Mutating a minibinder against tetratricopeptide repeat domain 32

Target, tetratricopeptide repeat domain 32 from Gnathostomata: MAVPRGRERGESPAALAMAQARFARGDFTEARELYSAFIGQCASHRSKCSPEDLATAYNNRGQTKYFSVDFYEAMDDYTSAIEILPNFEVPYYNRGLIRYRLGKVVWFFTFLFFV

Starting binder, 94 residues: SSRRALAALFQRLLDAAQEEQLRLEAAEFRARRRRGESIDDILDEEARSEARFDRLMGQLIEAFRRDDPEGVLRILEPFPRARRVFLEYLEEQR

Predicted structure:
Amino acid sequence: MAVPRGRERGESPAALAMAQARFARGDFTEARELYSAFIGQCASHRSKCSPEDLATAYNNRGQTKYFSVDFYEAMDDYTSAIEILPNFEVPYYNRGLIRYRLGKVVWFFTFLFFV
Amino acid sequence: SSRRALAALFQRLLDAAQEEQLRLEAAEFRARRRRGESIDDILDEEARSEARFDRLMGQLIEAFRRDDPEGVLRILEPFPRARRVFLEYLEEQR
């Protein structure tokens, strides 16, 4: 069973490192809040965040939403990561995983109804 | 073949086909980006690819409803691992 892929950088800002540590422990709610705070700081234009860090934050926040079964919100975050760092395929793979898993529920119910 | 056994088989086929399709789409993403295709164009083609996959899955369900193993094999042609799962199932039924 394929699972979503994270993005990790060794020189991440402290806020990202903290969020990633929370994620690794399975504290998805707190990790999501920390990723959201980082993203908000980047939007202010006063924060010094690279496109790589911002794409990482979006992709990894999407992972927190995936494990919380907030699939459409996760897809939005993955799409944002793609738009920021367009040659990196990890969030594209993760977005595709959601699309096909959502379809699996529909097709399983369809099978049960018609067969 | 109980209904439970058929549902379990369908689940295995669906899992394999979805995984195969996802791997293909991810590999194509990199190739298309290297060729300079825009993200918007790639996402538009992804939607069409998903629609085609959905049509195949609908056809697959109909083939199961009709008890048409030849139809199942034909529909699974693009999905070698899923096709192999079904062939093994057919061999077990003999």

All structures and effects described here were computed, and none was confirmed by experiment.

Round 1. Mutation F10L: a far worse binder, by prediction. In the starting design, Phe10 on the binder's first helix lay against the target's Trp107 and Phe111. The variant could not be placed on the target with confidence. Branched leucine may have fitted this aromatic patch poorly, but no reliable structure was available to check that. The starting design remained the running best.

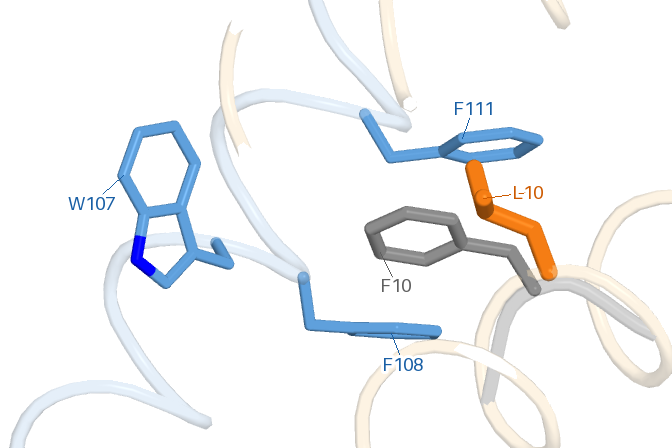
F10L laid onto the earlier design's pose, with the old side chain gray, the new one orange, and target Trp107, Phe108 and Phe111 blue. Each close-up shows one of several predicted models, with close polar atoms joined by dashes; the text follows the consensus of the predictions, so the two can differ.

Round 2. Once A26E and F53V were introduced together, the predicted interaction weakened sharply. Binder Ala26 had grazed target Tyr92 and Tyr93, while Phe53, on the second helix, had no consistent target contact. No dependable binding mode emerged. A charge beside the tyrosines or a smaller side chain at 53 could each have been responsible, and both mutations were dropped.

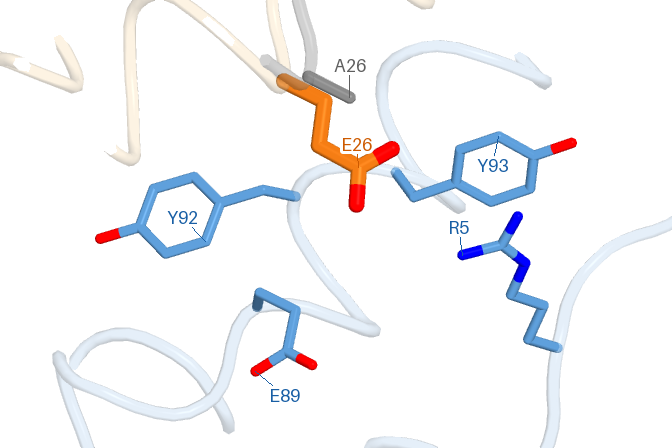
A26E with target Arg5, Glu89, Tyr92 and Tyr93.

Round 3. The predicted outcome of E25D with D54E was a loss in target engagement. Binder Glu25 had formed a salt bridge with target Arg99, whereas the shorter Asp25 hydrogen-bonded to Tyr100 instead. Binder Glu54 still lay against target Trp107 but lacked the hydrogen bond Asp54 had made to it. Both mutations kept the charge and altered its reach, so either could have misplaced a carboxylate. Neither was kept.

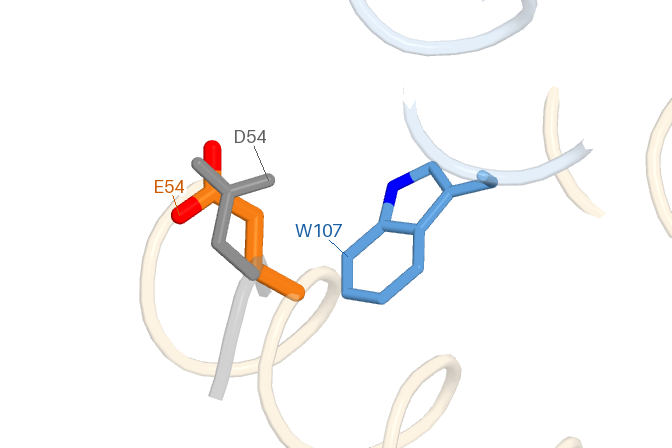
D54E with target Trp107.

Round 4. The L6F variant showed much poorer predicted binding. Leu6, near the start of the binder's first helix, had only brushed target Phe111, and with phenylalanine there the complex became uncertain. The rigid ring may have been too bulky, although so light an original contact explained little. Leu6 stayed.

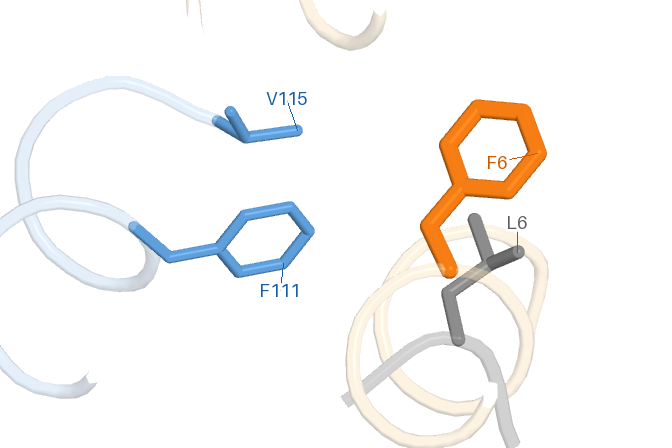
L6F with target Phe111 and Val115.

Round 5. The Q11S variant, set against the running best, was a stronger binder in the prediction. Binder Gln11 had rested on target Phe108. Ser11 kept that contact and added a hydrogen bond to target Lys104, while farther along the helix binder Ala26 settled against target Tyr93. A short polar side chain may have let the helix sit closer. This variant became the running best.

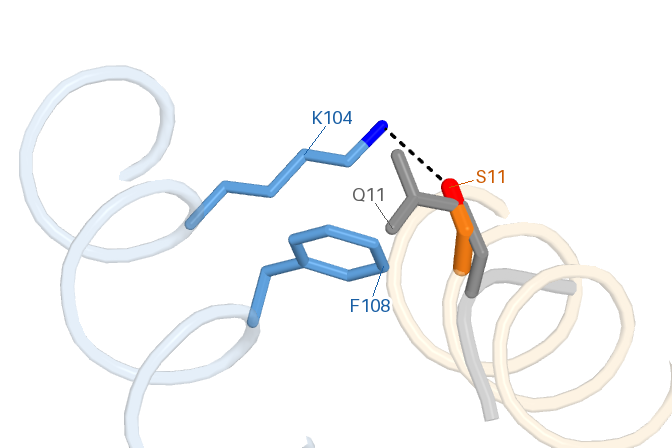
Q11S with target Lys104 and Phe108.

Round 6. Mutations A7Y and I42S: a far worse binder, as modelled. Binder Ala7 had been tucked against target Phe108 and Phe111, and Ile42 on the second helix had touched target Tyr92. The variant had no trustworthy placement. Tyrosine could have crowded the first site, or serine could have removed useful nonpolar surface at the second. Both were discarded.

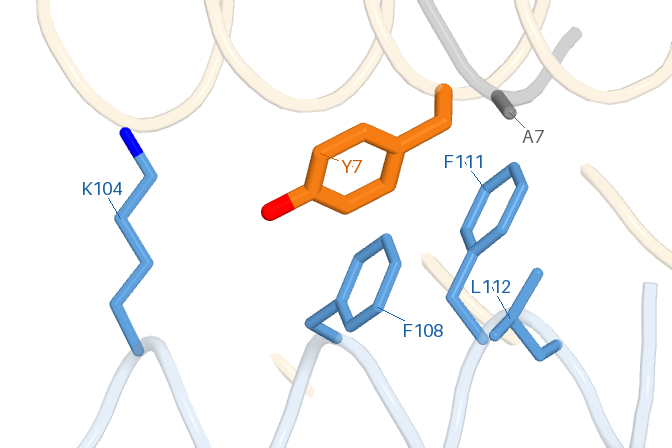
A7Y with target Lys104, Phe108, Phe111 and Leu112.

Round 7. Once F29N was introduced, the modelled interaction strengthened. Binder Phe29 had covered target Glu89 and Tyr92, and the smaller Asn29 touched only Tyr92. Binder Arg33 gave up a hydrogen bond to the backbone of target Pro86, but now formed a salt bridge with Glu89 and lay against Tyr92. Removing the ring plausibly opened the acidic site to a better-suited partner, outweighing the lost contacts. F29N joined Q11S in the running best.

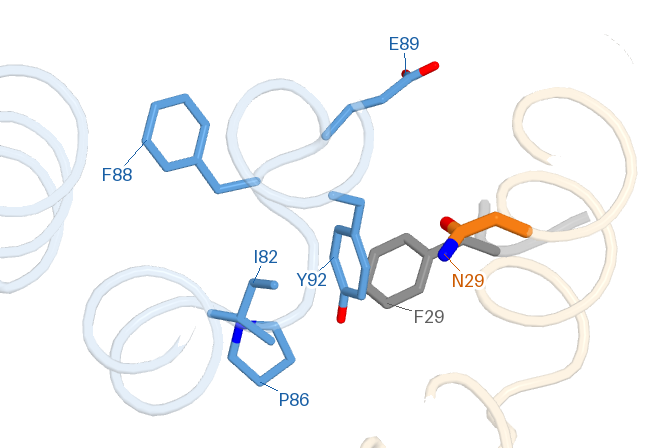
F29N with target Ile82, Pro86, Phe88, Glu89 and Tyr92.

Round 8. The outcome of Q21D for engagement of the target was a predicted loss. Binder Gln21 had leaned on target Tyr100, and Asp21 did so too while adding a hydrogen bond. Binder Leu22 and Ala26 gained tyrosine contacts, but Ala7, Ser11 and Leu14 lost their respective contacts with target Phe108, Lys104 and Trp107. The local gain may have come at the cost of seating the helix's early turns. Gln21 was retained.

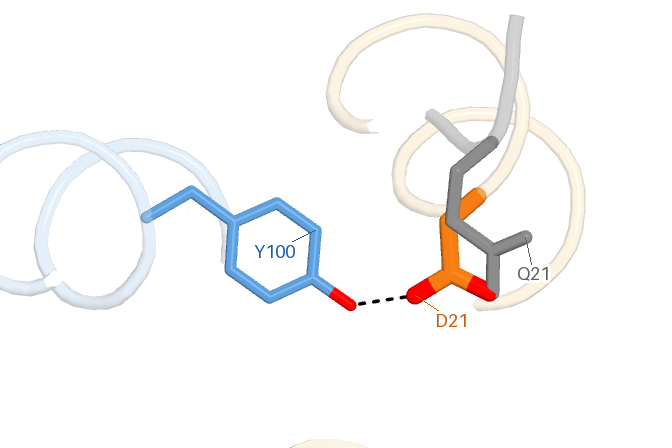
Q21D with target Tyr100.

Round 9. The variant carrying F10A and A26L showed better predicted binding. Binder Ala10 touched target Phe108 and Phe111, as Phe10 had in the running best. Leu26 reached both target Tyr92 and Tyr93, where alanine had only skimmed Tyr93. Binder Leu6 gained target Val115 and Ala7 moved from Phe108 to Leu112, while Ser11 lost its contacts with Lys104 and Phe108. Leucine may have filled a gap as alanine let the helix resettle, but neither could be credited alone. Both entered the running best.

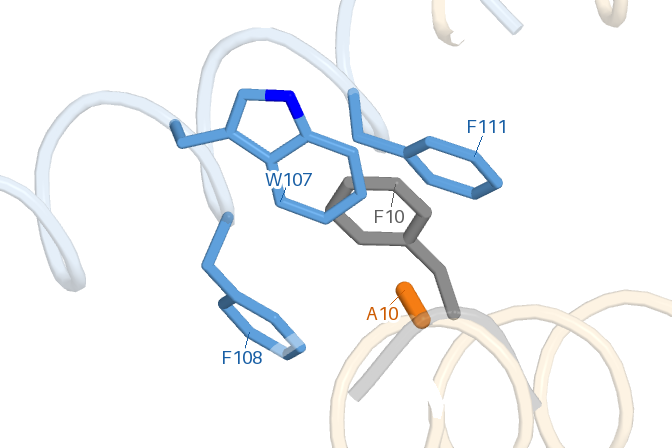
F10A with target Trp107, Phe108 and Phe111.

Round 10. Set against the running best, the Q18R variant was predicted to be a much weaker binder. Binder Gln18 had lain against target Tyr100 and hydrogen-bonded to its backbone. Arg18 stayed in contact but lost the bond. Binder Asp15 gained a hydrogen bond to Tyr100, while Gln21 and Glu25 lost theirs. A long, positive side chain near target Arg99 and Lys104 probably upset this polar network, and the mutation was set aside.

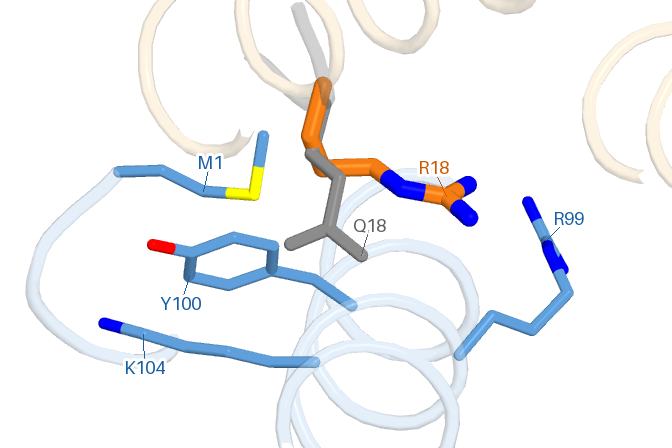
Q18R with target Met1, Arg99, Tyr100 and Lys104.

Round 11. Mutations A10L and L14M: a worse binder, by computation. Binder Leu10 still met target Phe108 and Phe111, and Met14 kept leucine's contacts with Lys104 and Trp107. Binder Ser11 regained its partners, but Leu6 lost target Phe111 and Val115, and Ala7 lost Leu112. The start of the helix appeared to have shifted away. That was consistent with leucine fitting poorly at 10, as in round 1, though Met14 may have contributed. Neither was carried forward.

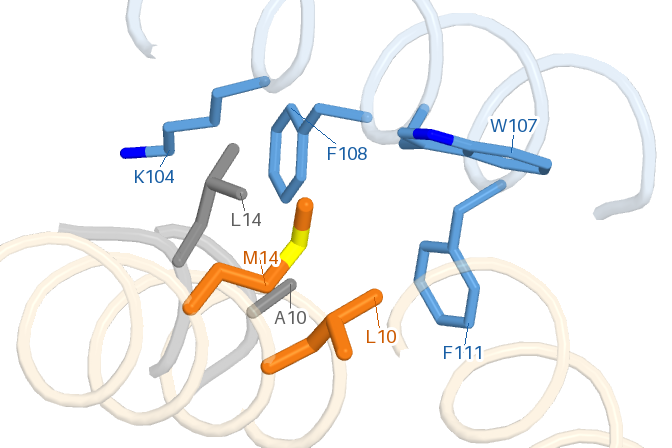
A10L and L14M with target Lys104, Trp107, Phe108 and Phe111.

Round 12. Once E50I was introduced, the computed interaction weakened greatly. Glu50, on the binder's second helix, had formed a salt bridge with target Arg99 and touched Tyr100. Ile50 lay against both but offered no polar group, and binder Glu46 also lost its salt bridge to Arg99. The arginine was probably left short of polar partners. Glu50 stayed.

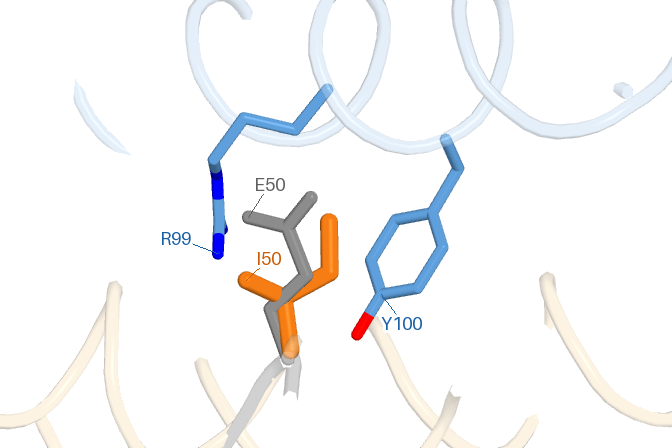
E50I with target Arg99 and Tyr100.

Round 13. The predicted outcome of L26Y was a large loss in engagement. Binder Leu26 had spanned target Tyr92 and Tyr93. Tyr26 kept Tyr93 but traded Tyr92 for contact and a hydrogen bond with target Glu89, while binder Ile42 picked up Tyr92. The longer ring may have overshot the space leucine filled and intruded where the binder's arginines met Glu89. Leu26 was retained.

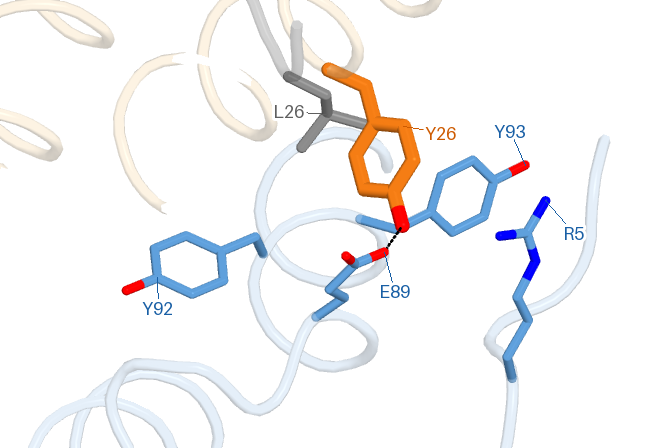
L26Y with target Arg5, Glu89, Tyr92 and Tyr93.

Round 14. The L22Y variant showed far poorer binding in the model. Like Leu22, binder Tyr22 sat on target Tyr93 and Gly96. However, binder Leu26 lost target Tyr92, Glu46 lost a backbone hydrogen bond with Arg99, and Glu50 moved from Tyr100 to lie against Arg99. The hollow over the glycine may have been too small for a ring, displacing neighboring contacts. The mutation was dropped.

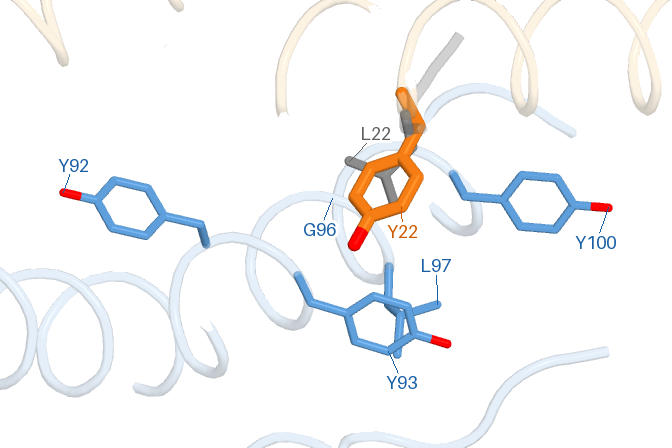
L22Y with target Tyr92, Tyr93, Gly96, Leu97 and Tyr100.

Round 15. The E50Q variant, set against the running best, was a roughly equivalent binder by prediction. Binder Gln50 replaced the salt bridge with hydrogen bonds to the side chain and backbone of target Arg99, and still touched Tyr100. Taken with round 12, this suggested that the position needed a polar partner for the arginine more than it needed a charge. The running best kept Glu50.

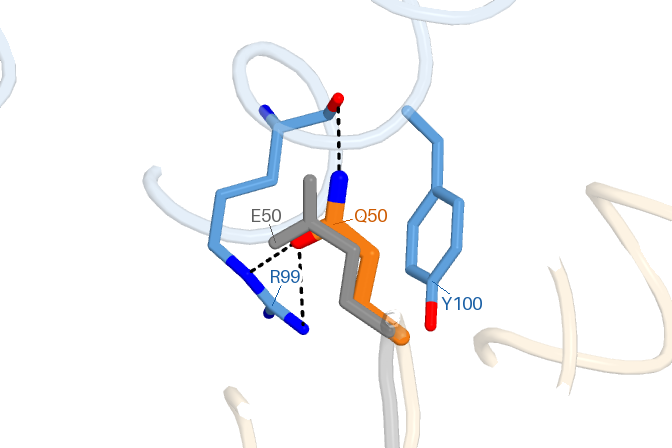
E50Q with target Arg99 and Tyr100.

Round 16. Mutation R30E: a far worse binder, according to the prediction. Binder Arg30 had formed a salt bridge with target Glu89, whereas Glu30 found no lasting partner. Distant contacts shifted too, with binder Leu6, Ala7 and Leu14 losing target Val115, Leu112 and Lys104, respectively, and Ser11 and Leu14 gaining Phe108. Turning an attraction into a repulsion was the likely cause. Arg30 stayed.

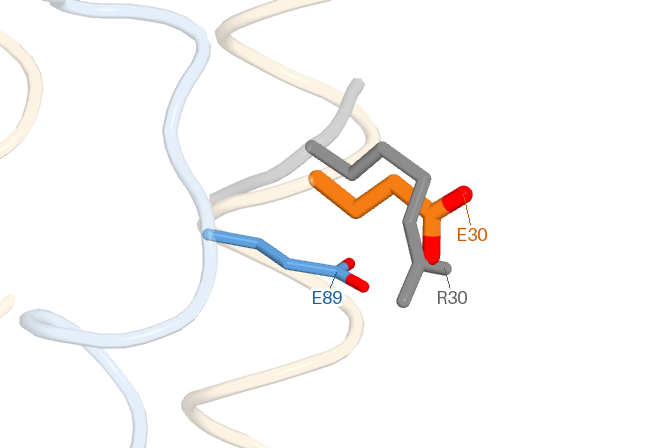
R30E with target Glu89.

Round 17. Once L60M was introduced, the predicted interaction persisted almost unaltered. Leu60, on the binder's second helix, had rested on target Trp107, while Met60 only grazed Phe111. Binder Ser11 recovered its hydrogen bond to target Lys104. With binder Met57 and Ile61 also covering the tryptophan, this contact may have been dispensable. The running best was unchanged.

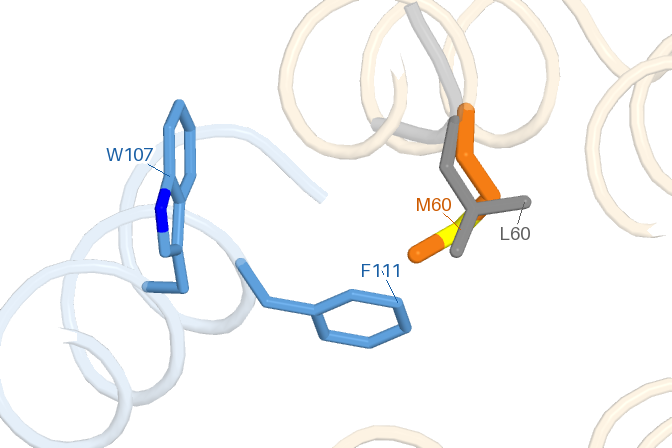
L60M with target Trp107 and Phe111.

Round 18. The outcome of A8E for predicted engagement was essentially no change. Neither alanine nor glutamate at this position on the binder's first helix made sustained contact with the target, which presumably left the added charge in solvent. The mutation was not adopted.

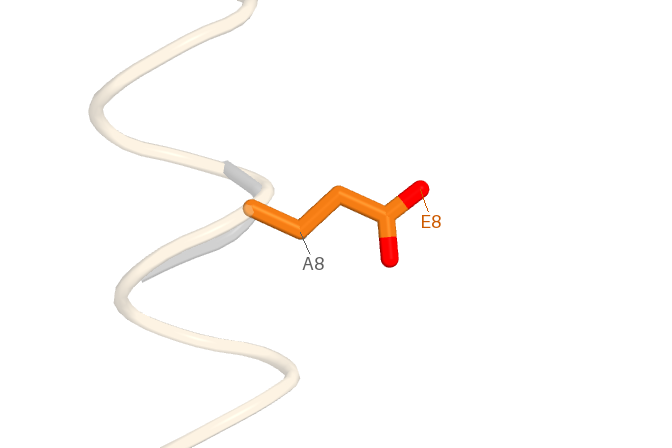
A8E, with no target residue near enough to be drawn.

The best design overall came from round 9 and carried F10A, Q11S, A26L and F29N. It had a confidently modelled interface and was predicted to bind far better than the starting design.

Final binder: SSRRALAALASRLLDAAQEEQLRLELAENRARRRRGESIDDILDEEARSEARFDRLMGQLIEAFRRDDPEGVLRILEPFPRARRVFLEYLEEQR

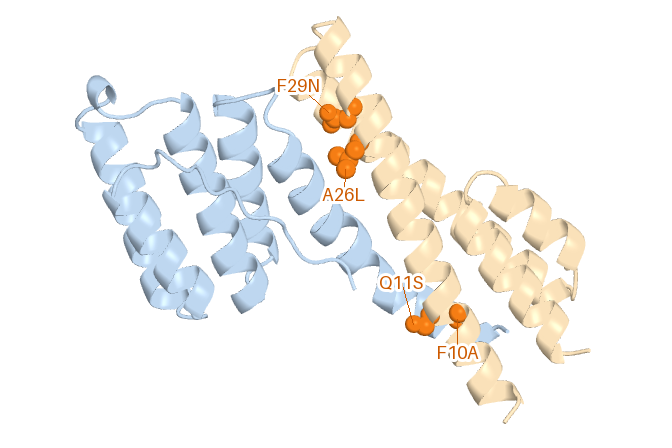
The final complex, with the target pale blue, the binder pale orange and the side chains that differ from the start as orange spheres.

The predictions favored nonpolar cover for the target patch running from Trp107 to Val115. The binder's first helix supplied Leu6, Ala7, Ala10 and Leu14, and its second supplied Met57, Leu60, Ile61 and Phe64. Small residues suited positions 7, 10 and 11, although only the change at 11 was tested alone. Methionine was tolerated at 60, as was glutamate at the noncontacting position 8.

Around target Arg95, Arg99, Tyr100 and Lys104, the predictions favored acidic or neutral polar partners: binder Asp15, Gln18, Gln21, Glu25, Glu46 and either glutamate or glutamine at 50. Target Tyr92, Tyr93 and Gly96 were best served by medium-sized aliphatic side chains, the leucines at binder positions 22 and 26. Target Glu89 called for positive charge from binder Arg30 and Arg33, with a small polar residue at 29 apparently leaving room.

The predictions disfavored aromatic rings at binder positions 6, 22 and 26, leucine at 10, arginine at 18, aspartate at 21, isoleucine at 50 and glutamate at 30. A new hydrogen bond did not by itself make a better design, as Asp21 and Tyr26 showed, and the favored side chains appeared to be those that suited their own site while leaving the rest of the helix seated.